Refining a minibinder against a putative thioesterase

The target is a putative thioesterase domain-containing protein from Gammaproteobacteria.

Target sequence: MTLDELKKVMSPYLLEGYKQDNIDIEKYNFFEEDGKNTFTFNLKIKESFMSSQYGIFFSGITAEVWIYQACVVLAHLDNDMFQQRKEIVLQEKKVNYLKPVPADNVKVSATIVEKRTTSKGQIQYKFDINVSNAIVGYGVAIF

Starting minibinder, 91 residues: HSRFLFDLLTFELIHLIRLLSNSLPGVDEEVFESYIEQARSVDDLDELSDLLEEVREYMREITKGHYGFLYFYDSLFDFLFDQVRRAIASS

Co-folded model of the target and the binder:
Amino acid sequence: MTLDELKKVMSPYLLEGYKQDNIDIEKYNFFEEDGKNTFTFNLKIKESFMSSQYGIFFSGITAEVWIYQACVVLAHLDNDMFQQRKEIVLQEKKVNYLKPVPADNVKVSATIVEKRTTSKGQIQYKFDINVSNAIVGYGVAIF
Amino acid sequence: HSRFLFDLLTFELIHLIRLLSNSLPGVDEEVFESYIEQARSVDDLDELSDLLEEVREYMREITKGHYGFLYFYDSLFDFLFDQVRRAIASS
Repeated sequence: MTLDELKKVMSPYLLEGYKQDNIDIEKYNFFEEDGKNTFTFNLKIKESFMSSQYGIFFSGITAEVWIYQACVVLAHLDNDMFQQRKEIVLQEKKVNYLKPVPADNVKVSATIVEKRTTSKGQIQYKFDINVSNAIVGYGVAIF
Repeated sequence: HSRFLFDLLTFELIHLIRLLSNSLPGVDEEVFESYIEQARSVDDLDELSDLLEEVREYMREITKGHYGFLYFYDSLFDFLFDQVRRAIASS
């Protein structure tokens, strides 16, 4: 998957609206580990939206957006869909915020741990979610 | 301690409002700018919670007909409400 293909399948609503922080994708990887497909973003935060009083940090709202984007990209990769984007419909998400995400080391990972086909022919995924070992949990979505 | 947490949660609300303003079709920018100014004026977690509810209801109103995204936007509010409730319980 090229960077142009990646940007085609990411949700434009969230990317276009998400310009308060200047965030670059330093790298991204798609790989299989223990029989399970995983997608990761490595992000660089160049500017925080808010207050220099607290320094540059990776906000909870920003984390939620990038978690969603990682799940969207992983669903496309799992289906070899690089030319036409399709949104996911989030059905459930439970994540625990264990500690602050280090602003200089942001890694957003999604892993397919369950996959089934619905009666309508859609694919339901359960994703394990990990953000720099600081935010962990799962999401369930229809693709 | 609690002041730091209040400032962070206020920041998160402003961040969410700007995300919604920039990502939703048919947004009335003056309404969202008014919400940002209100967020800057809240004095405690109870006021922050009240404003959160008001912004959520407005978001729900303007997202009718965009069912694919409604749950995701709601989940961002669920995140913030949970954080505010935890902050109130710990104060």

The site combines hydrophobic target side chains, including Tyr13, Leu14, Phe49, Phe57, Val65 and Tyr68, with accessible backbone at Gly60 and Ile61 and a strand around Leu90. The binder meets it with helices 1 and 4. Every structure and outcome here comes from computation, not from experiment.

1. The first mutant combines Ile14 to Glu, Leu16 to Phe, Phe72 to Tyr and Leu80 to Gly. Ile14 has no steady partner, both leucines touch target Ile61, and Phe72 rests against target Leu14, Glu64, Val65 and Tyr68. The model says these mutations greatly weaken the interface. It cannot place the binder reliably, so contacts offer no explanation.

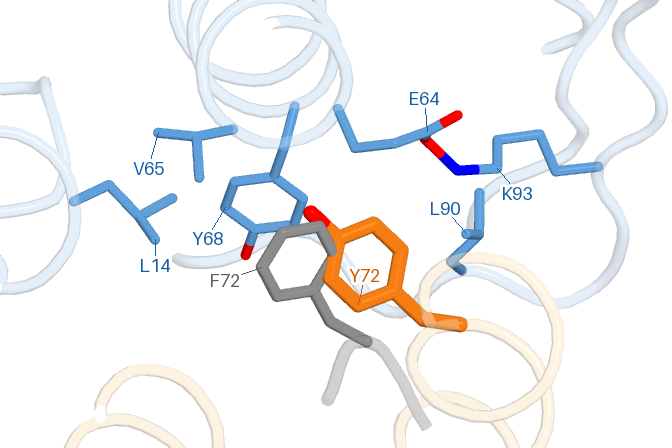
Phe72 to Tyr near target Leu14, Val65 and Tyr68, with the old side chain gray, the new one orange and target residues blue. Throughout, dashed lines are the polar contacts of just the one model drawn; the text goes by what most predictions agree on, which may be fewer bonds.

2. Leu76 to Ala shortens a helix 4 side chain lying against target Glu64. In this model, the binder appears worse at binding. Alanine only grazes target Ile61, suggesting that leucine fills useful space.

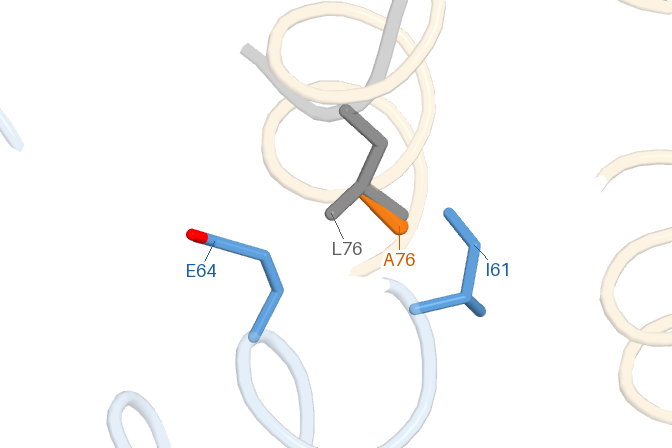
Leu76 to Ala beside target Ile61 and Glu64.

3. Next come Phe11 to Tyr, Ser23 to Trp, Tyr71 to Ser and Phe79 to Tyr. Phe11 touches target Phe49, Met50 and Phe57, Ser23 meets target Tyr13, Tyr71 has no stable contact, and Phe79 covers target Gly60, Ile61 and Tyr97. In prediction, this looks like a far better binder, and it becomes the parent sequence. Tyr11 hydrogen-bonds to target Asp21 and Ser71 to the backbone of target Leu90, while Trp23 and Tyr79 keep their predecessors' partners. The new bonds plausibly help, although no mutation is isolated.

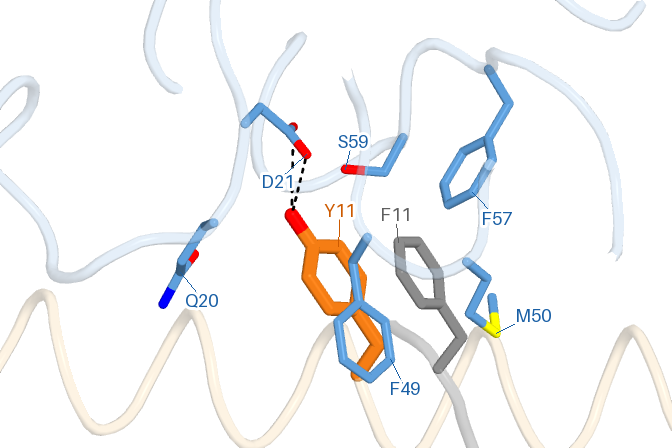
Phe11 to Tyr among target Gln20, Asp21, Phe49 and Met50.

4. Glu12 to Met, Arg18 to Tyr and Trp23 to Phe all alter helix 1. Glu12 hydrogen-bonds to target Ser59 and the backbone of Gly60 and Ile61; Arg18 and Trp23 touch target Tyr18 and Tyr13, respectively. The modeled combination appears to impair binding severely. All three positions still make contact, but methionine loses the glutamate's hydrogen bonds, a likely contributor.

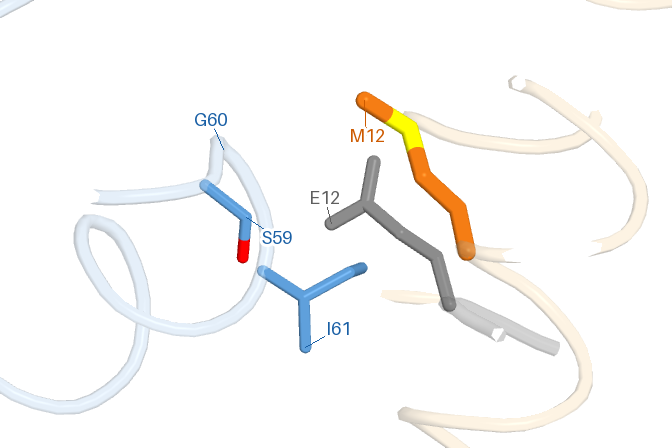
Glu12 to Met at target Ser59, Gly60 and Ile61.

5. This mutant carries Phe4 to Thr, Asn22 to Glu, Phe72 to Ile and Tyr79 to Ile. Phe4 touches target Tyr54, Asn22 bonds to the backbone of target Tyr13, and the helix 4 rings cover the target's Val65 and Ile61 patches. Predicted affinity falls sharply. No dependable binding arrangement emerges; removing three aromatic rings may cost too much packing.

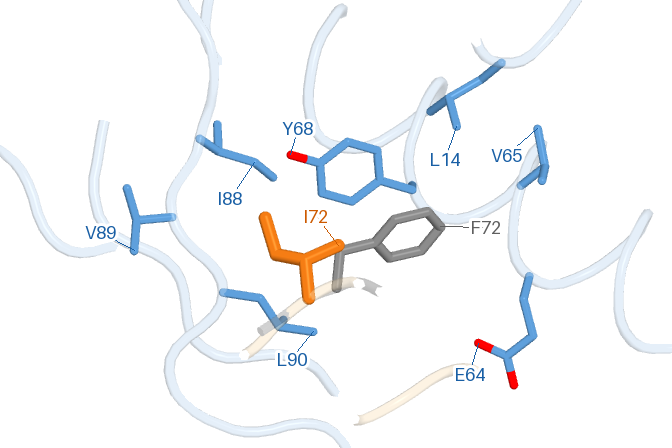
Phe72 to Ile, overlaid on the earlier pose, near target Leu14, Val65 and Tyr68.

6. Leu8 to Phe, Glu12 to Arg, Arg18 to Tyr and Leu19 to Trp replace residues contacting target Phe57, Ser59 through Ile61, Tyr18 and Leu14, respectively. The model reports a much weaker interface and finds no convincing placement. Added bulk and the charge reversal at binder position 12 are both suspects.

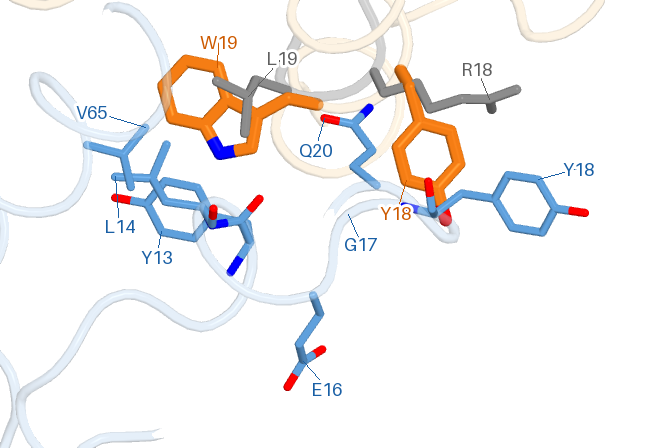
Leu19 to Trp and Arg18 to Tyr, overlaid on the earlier pose, near target Leu14 and Tyr18.

7. Leu19 to Met changes only the helix 1 residue resting on target Leu14. In the model, this leaves the binder worse at binding. Methionine contacts target Val65 instead, so its flexible chain may fit less snugly than leucine.

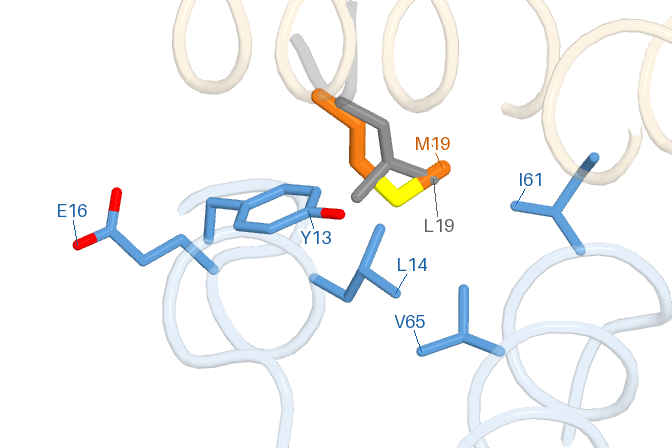
Leu19 to Met near target Leu14 and Val65.

8. Here the mutations are Arg3 to His, Leu19 to Gly, Ser71 to Tyr and Phe72 to Trp. Arg3 grazes target Tyr54, Leu19 and Phe72 share target Leu14, and Ser71 bonds to target Leu90. The mutant looks like a far worse predicted binder than the parent sequence. Gly19 hardly reaches the target, Tyr71 loses the backbone bond, and Trp72 shifts toward target Ile67, Leu90 and Lys93. Any of these could contribute.

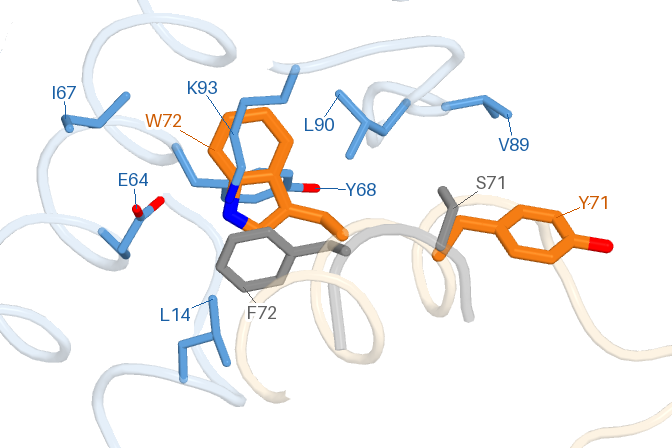
Phe72 to Trp and Ser71 to Tyr near target Tyr68, Leu90 and Lys93.

9. Arg3 to Lys, Glu12 to Asn and Tyr79 to Val alter, respectively, a glancing contact with target Tyr54, the bonds to target Ser59 through Ile61, and a ring against target Gly60, Ile61 and Tyr97. As modeled, binding is greatly impaired. Asn12 makes none of those bonds, and Val79 touches target Glu64 and Tyr97 only. Loosening both holds on the target's Gly60 region probably matters.

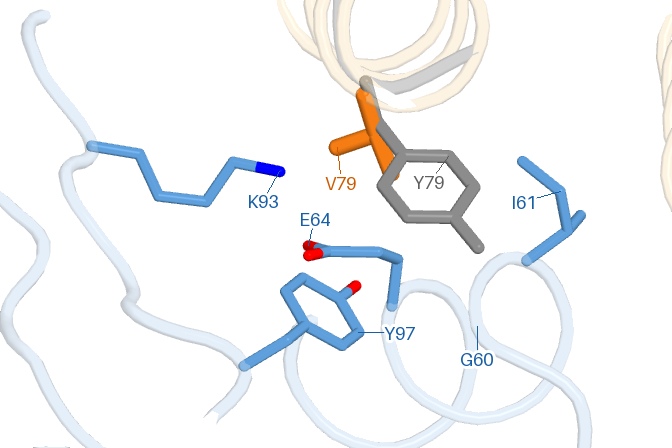
Tyr79 to Val near target Gly60, Ile61, Glu64 and Tyr97.

10. Gly68 to Phe adds a ring where helix 4 just brushes target Val89. Computed affinity drops steeply. The ring contacts target Glu87 and Val89, but binder Ser71 loses its backbone bond and Leu19 leaves target Leu14. The bulk may prop the binder away.

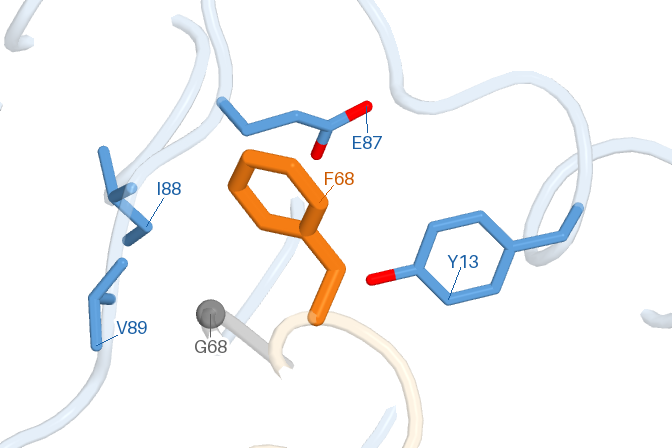
Gly68 to Phe beside target Glu87 and Val89.

11. Gly68 to Trp replaces the same glycine near target Val89. The model says the interface weakens greatly. Tryptophan lies against that valine, while binder Leu19 and Tyr73 both lose target Leu14. Again, a large ring seems to disturb packing elsewhere.

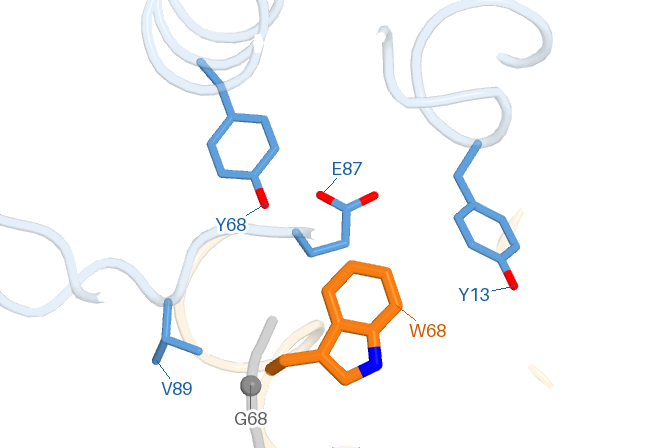
Gly68 to Trp near target Tyr13, Glu87 and Val89.

12. Leu19 to Val shortens the side chain touching target Leu14. In this model, the binder appears far worse at binding. Valine only skims target Tyr13, Leu14 and Gly17, and probably lacks the reach.

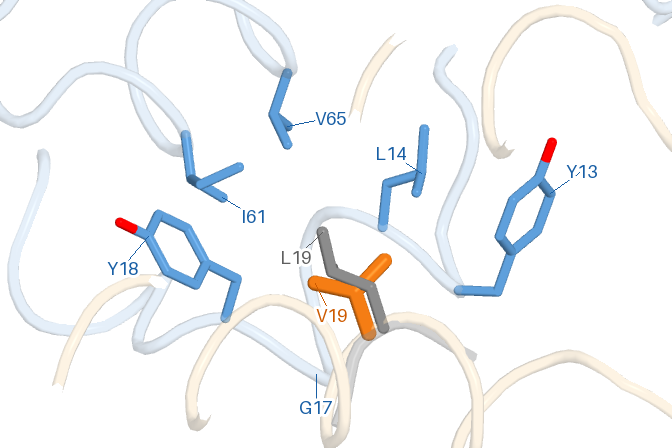
Leu19 to Val near target Tyr13, Leu14 and Gly17.

13. This mutant combines Leu8 to Phe, Tyr11 to Val, Phe69 to Tyr and Ser75 to Trp. Leu8 touches target Phe57; Tyr11, target Gln20, Asp21 and Phe49; and Phe69, target Tyr13, Tyr68 and Glu87. Ser75 hydrogen-bonds to target Lys93. The prediction looks much worse than for the parent sequence. Trp75 makes extensive contacts, including a bond to target Glu64, but the binder shifts, Tyr69 has no steady partner and the bonds to target Asp21 and Tyr54 disappear. The gains apparently fail to compensate.

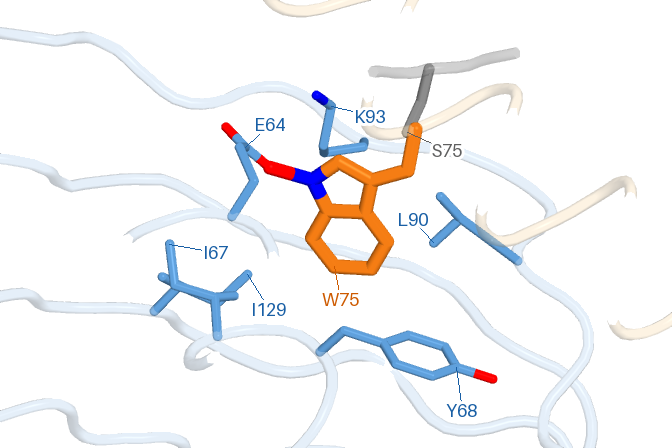
Ser75 to Trp among target Glu64, Tyr68, Leu90 and Lys93.

14. Leu19 to Ile keeps the size of the residue against target Leu14 but moves its branch point. The modeled mutation appears to impair binding. Isoleucine touches target Tyr18 instead. Taken with methionine and valine, this suggests that shape matters here as well as hydrophobicity.

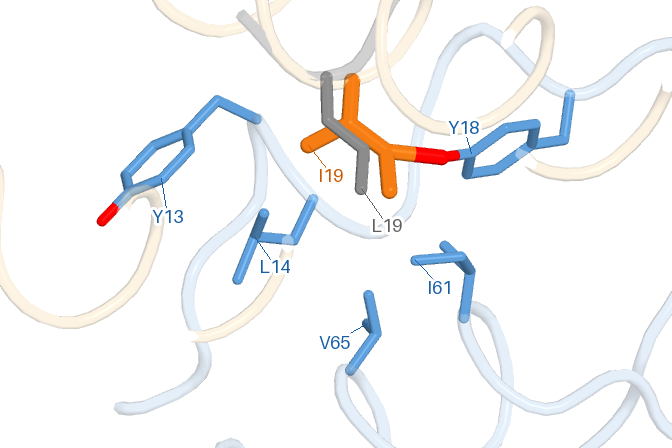
Leu19 to Ile near target Leu14 and Tyr18.

15. Asp74 to Glu lengthens a helix 4 residue with no lasting target contact. Predicted affinity rises, and this becomes the parent sequence. Glu74 has no steady partner either; elsewhere, binder Phe4 gains target Met50 and Tyr11 loses target Gln20. The contacts do not clearly explain the gain, though glutamate's greater helix propensity might.

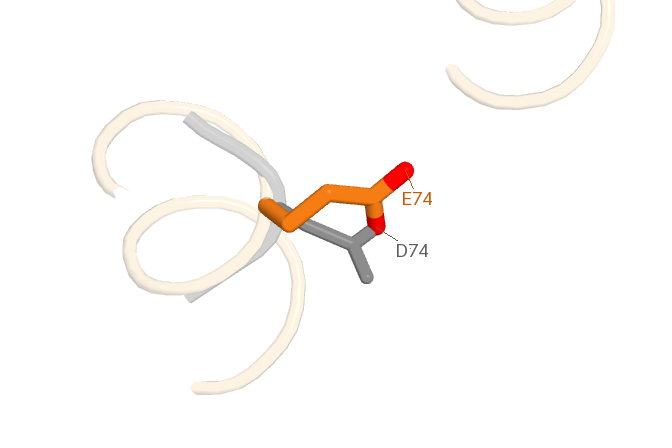
Asp74 to Glu, with no target residue close enough to draw.

16. Asp7 to Ala, Gly68 to Ala and Phe69 to Arg come together. Asp7 touches target Met50 and bonds to target Tyr54, while the other two now lack steady contacts. The model says the interface strengthens, and all three are carried forward. The binder shifts: Ala7 loses contact, Ala68 meets target Glu87, Arg69 lies on target Tyr13, and Tyr11 bonds to the backbone of target Phe49. A methyl group may fit where large rings do not, but credit cannot be divided.

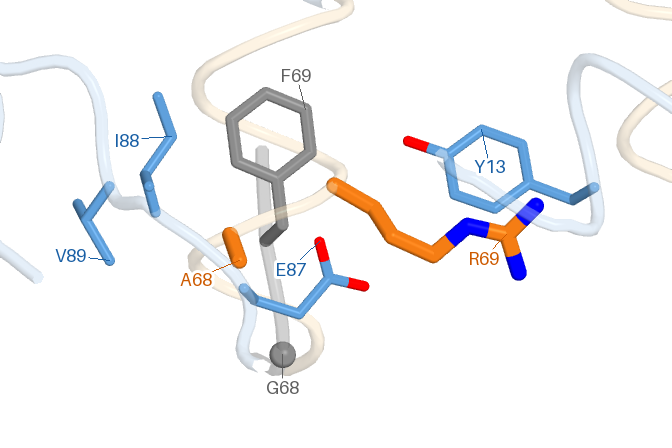
Phe69 to Arg and Gly68 to Ala near target Tyr13 and Glu87.

17. Tyr73 to Asn removes a helix 4 ring resting against target Tyr13. In this model, it leaves the binder worse at binding. Asn73 makes no stable contact and binder Tyr11 loses its backbone bond, so the ring may help seat the wider interface.

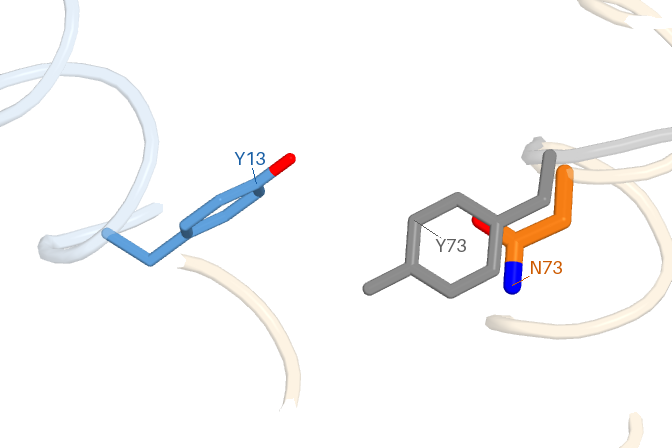
Tyr73 to Asn beside target Tyr13.

The best design is mutant 16, which also carries the mutations of mutants 3 and 15. Its interface is confidently modeled, and it is predicted to bind far better than the start.

Final sequence: HSRFLFALLTYELIHLIRLLSNWLPGVDEEVFESYIEQARSVDDLDELSDLLEEVREYMREITKGHYARLSFYESLFDYLFDQVRRAIASS

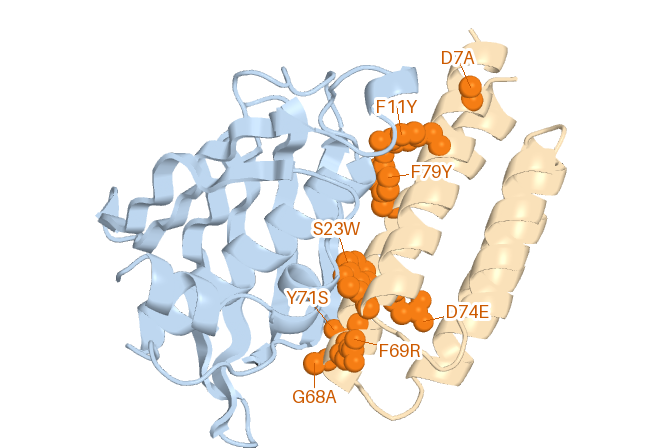
The final complex, with the target pale blue, the binder pale orange and side chains that differ from the start as orange spheres.

On binder helix 1, the predictions favor Glu12, whose carboxylate suits the backbone at target Gly60 and Ile61, and Leu19, which outperforms methionine, isoleucine and valine. Tyr11 against target Phe49 and Trp23 against target Tyr13 supply aromatic packing. On helix 4, they favor small residues at 68 and 71, with Ser71 bonding to the backbone of target Leu90, and the broad packing surface of Phe72, Tyr73, Leu76 and Tyr79. Glutamate is preferred to aspartate at 74, outside the contact surface.

The evidence is firmest at binder positions 19, 68, 73, 74 and 76, each changed alone; the rest is inferred from combined mutations. The predictions argue against large rings at 68, trimming the side chains at 19, 73 or 76, and trading hydrogen bonds to the target backbone for extra bulk.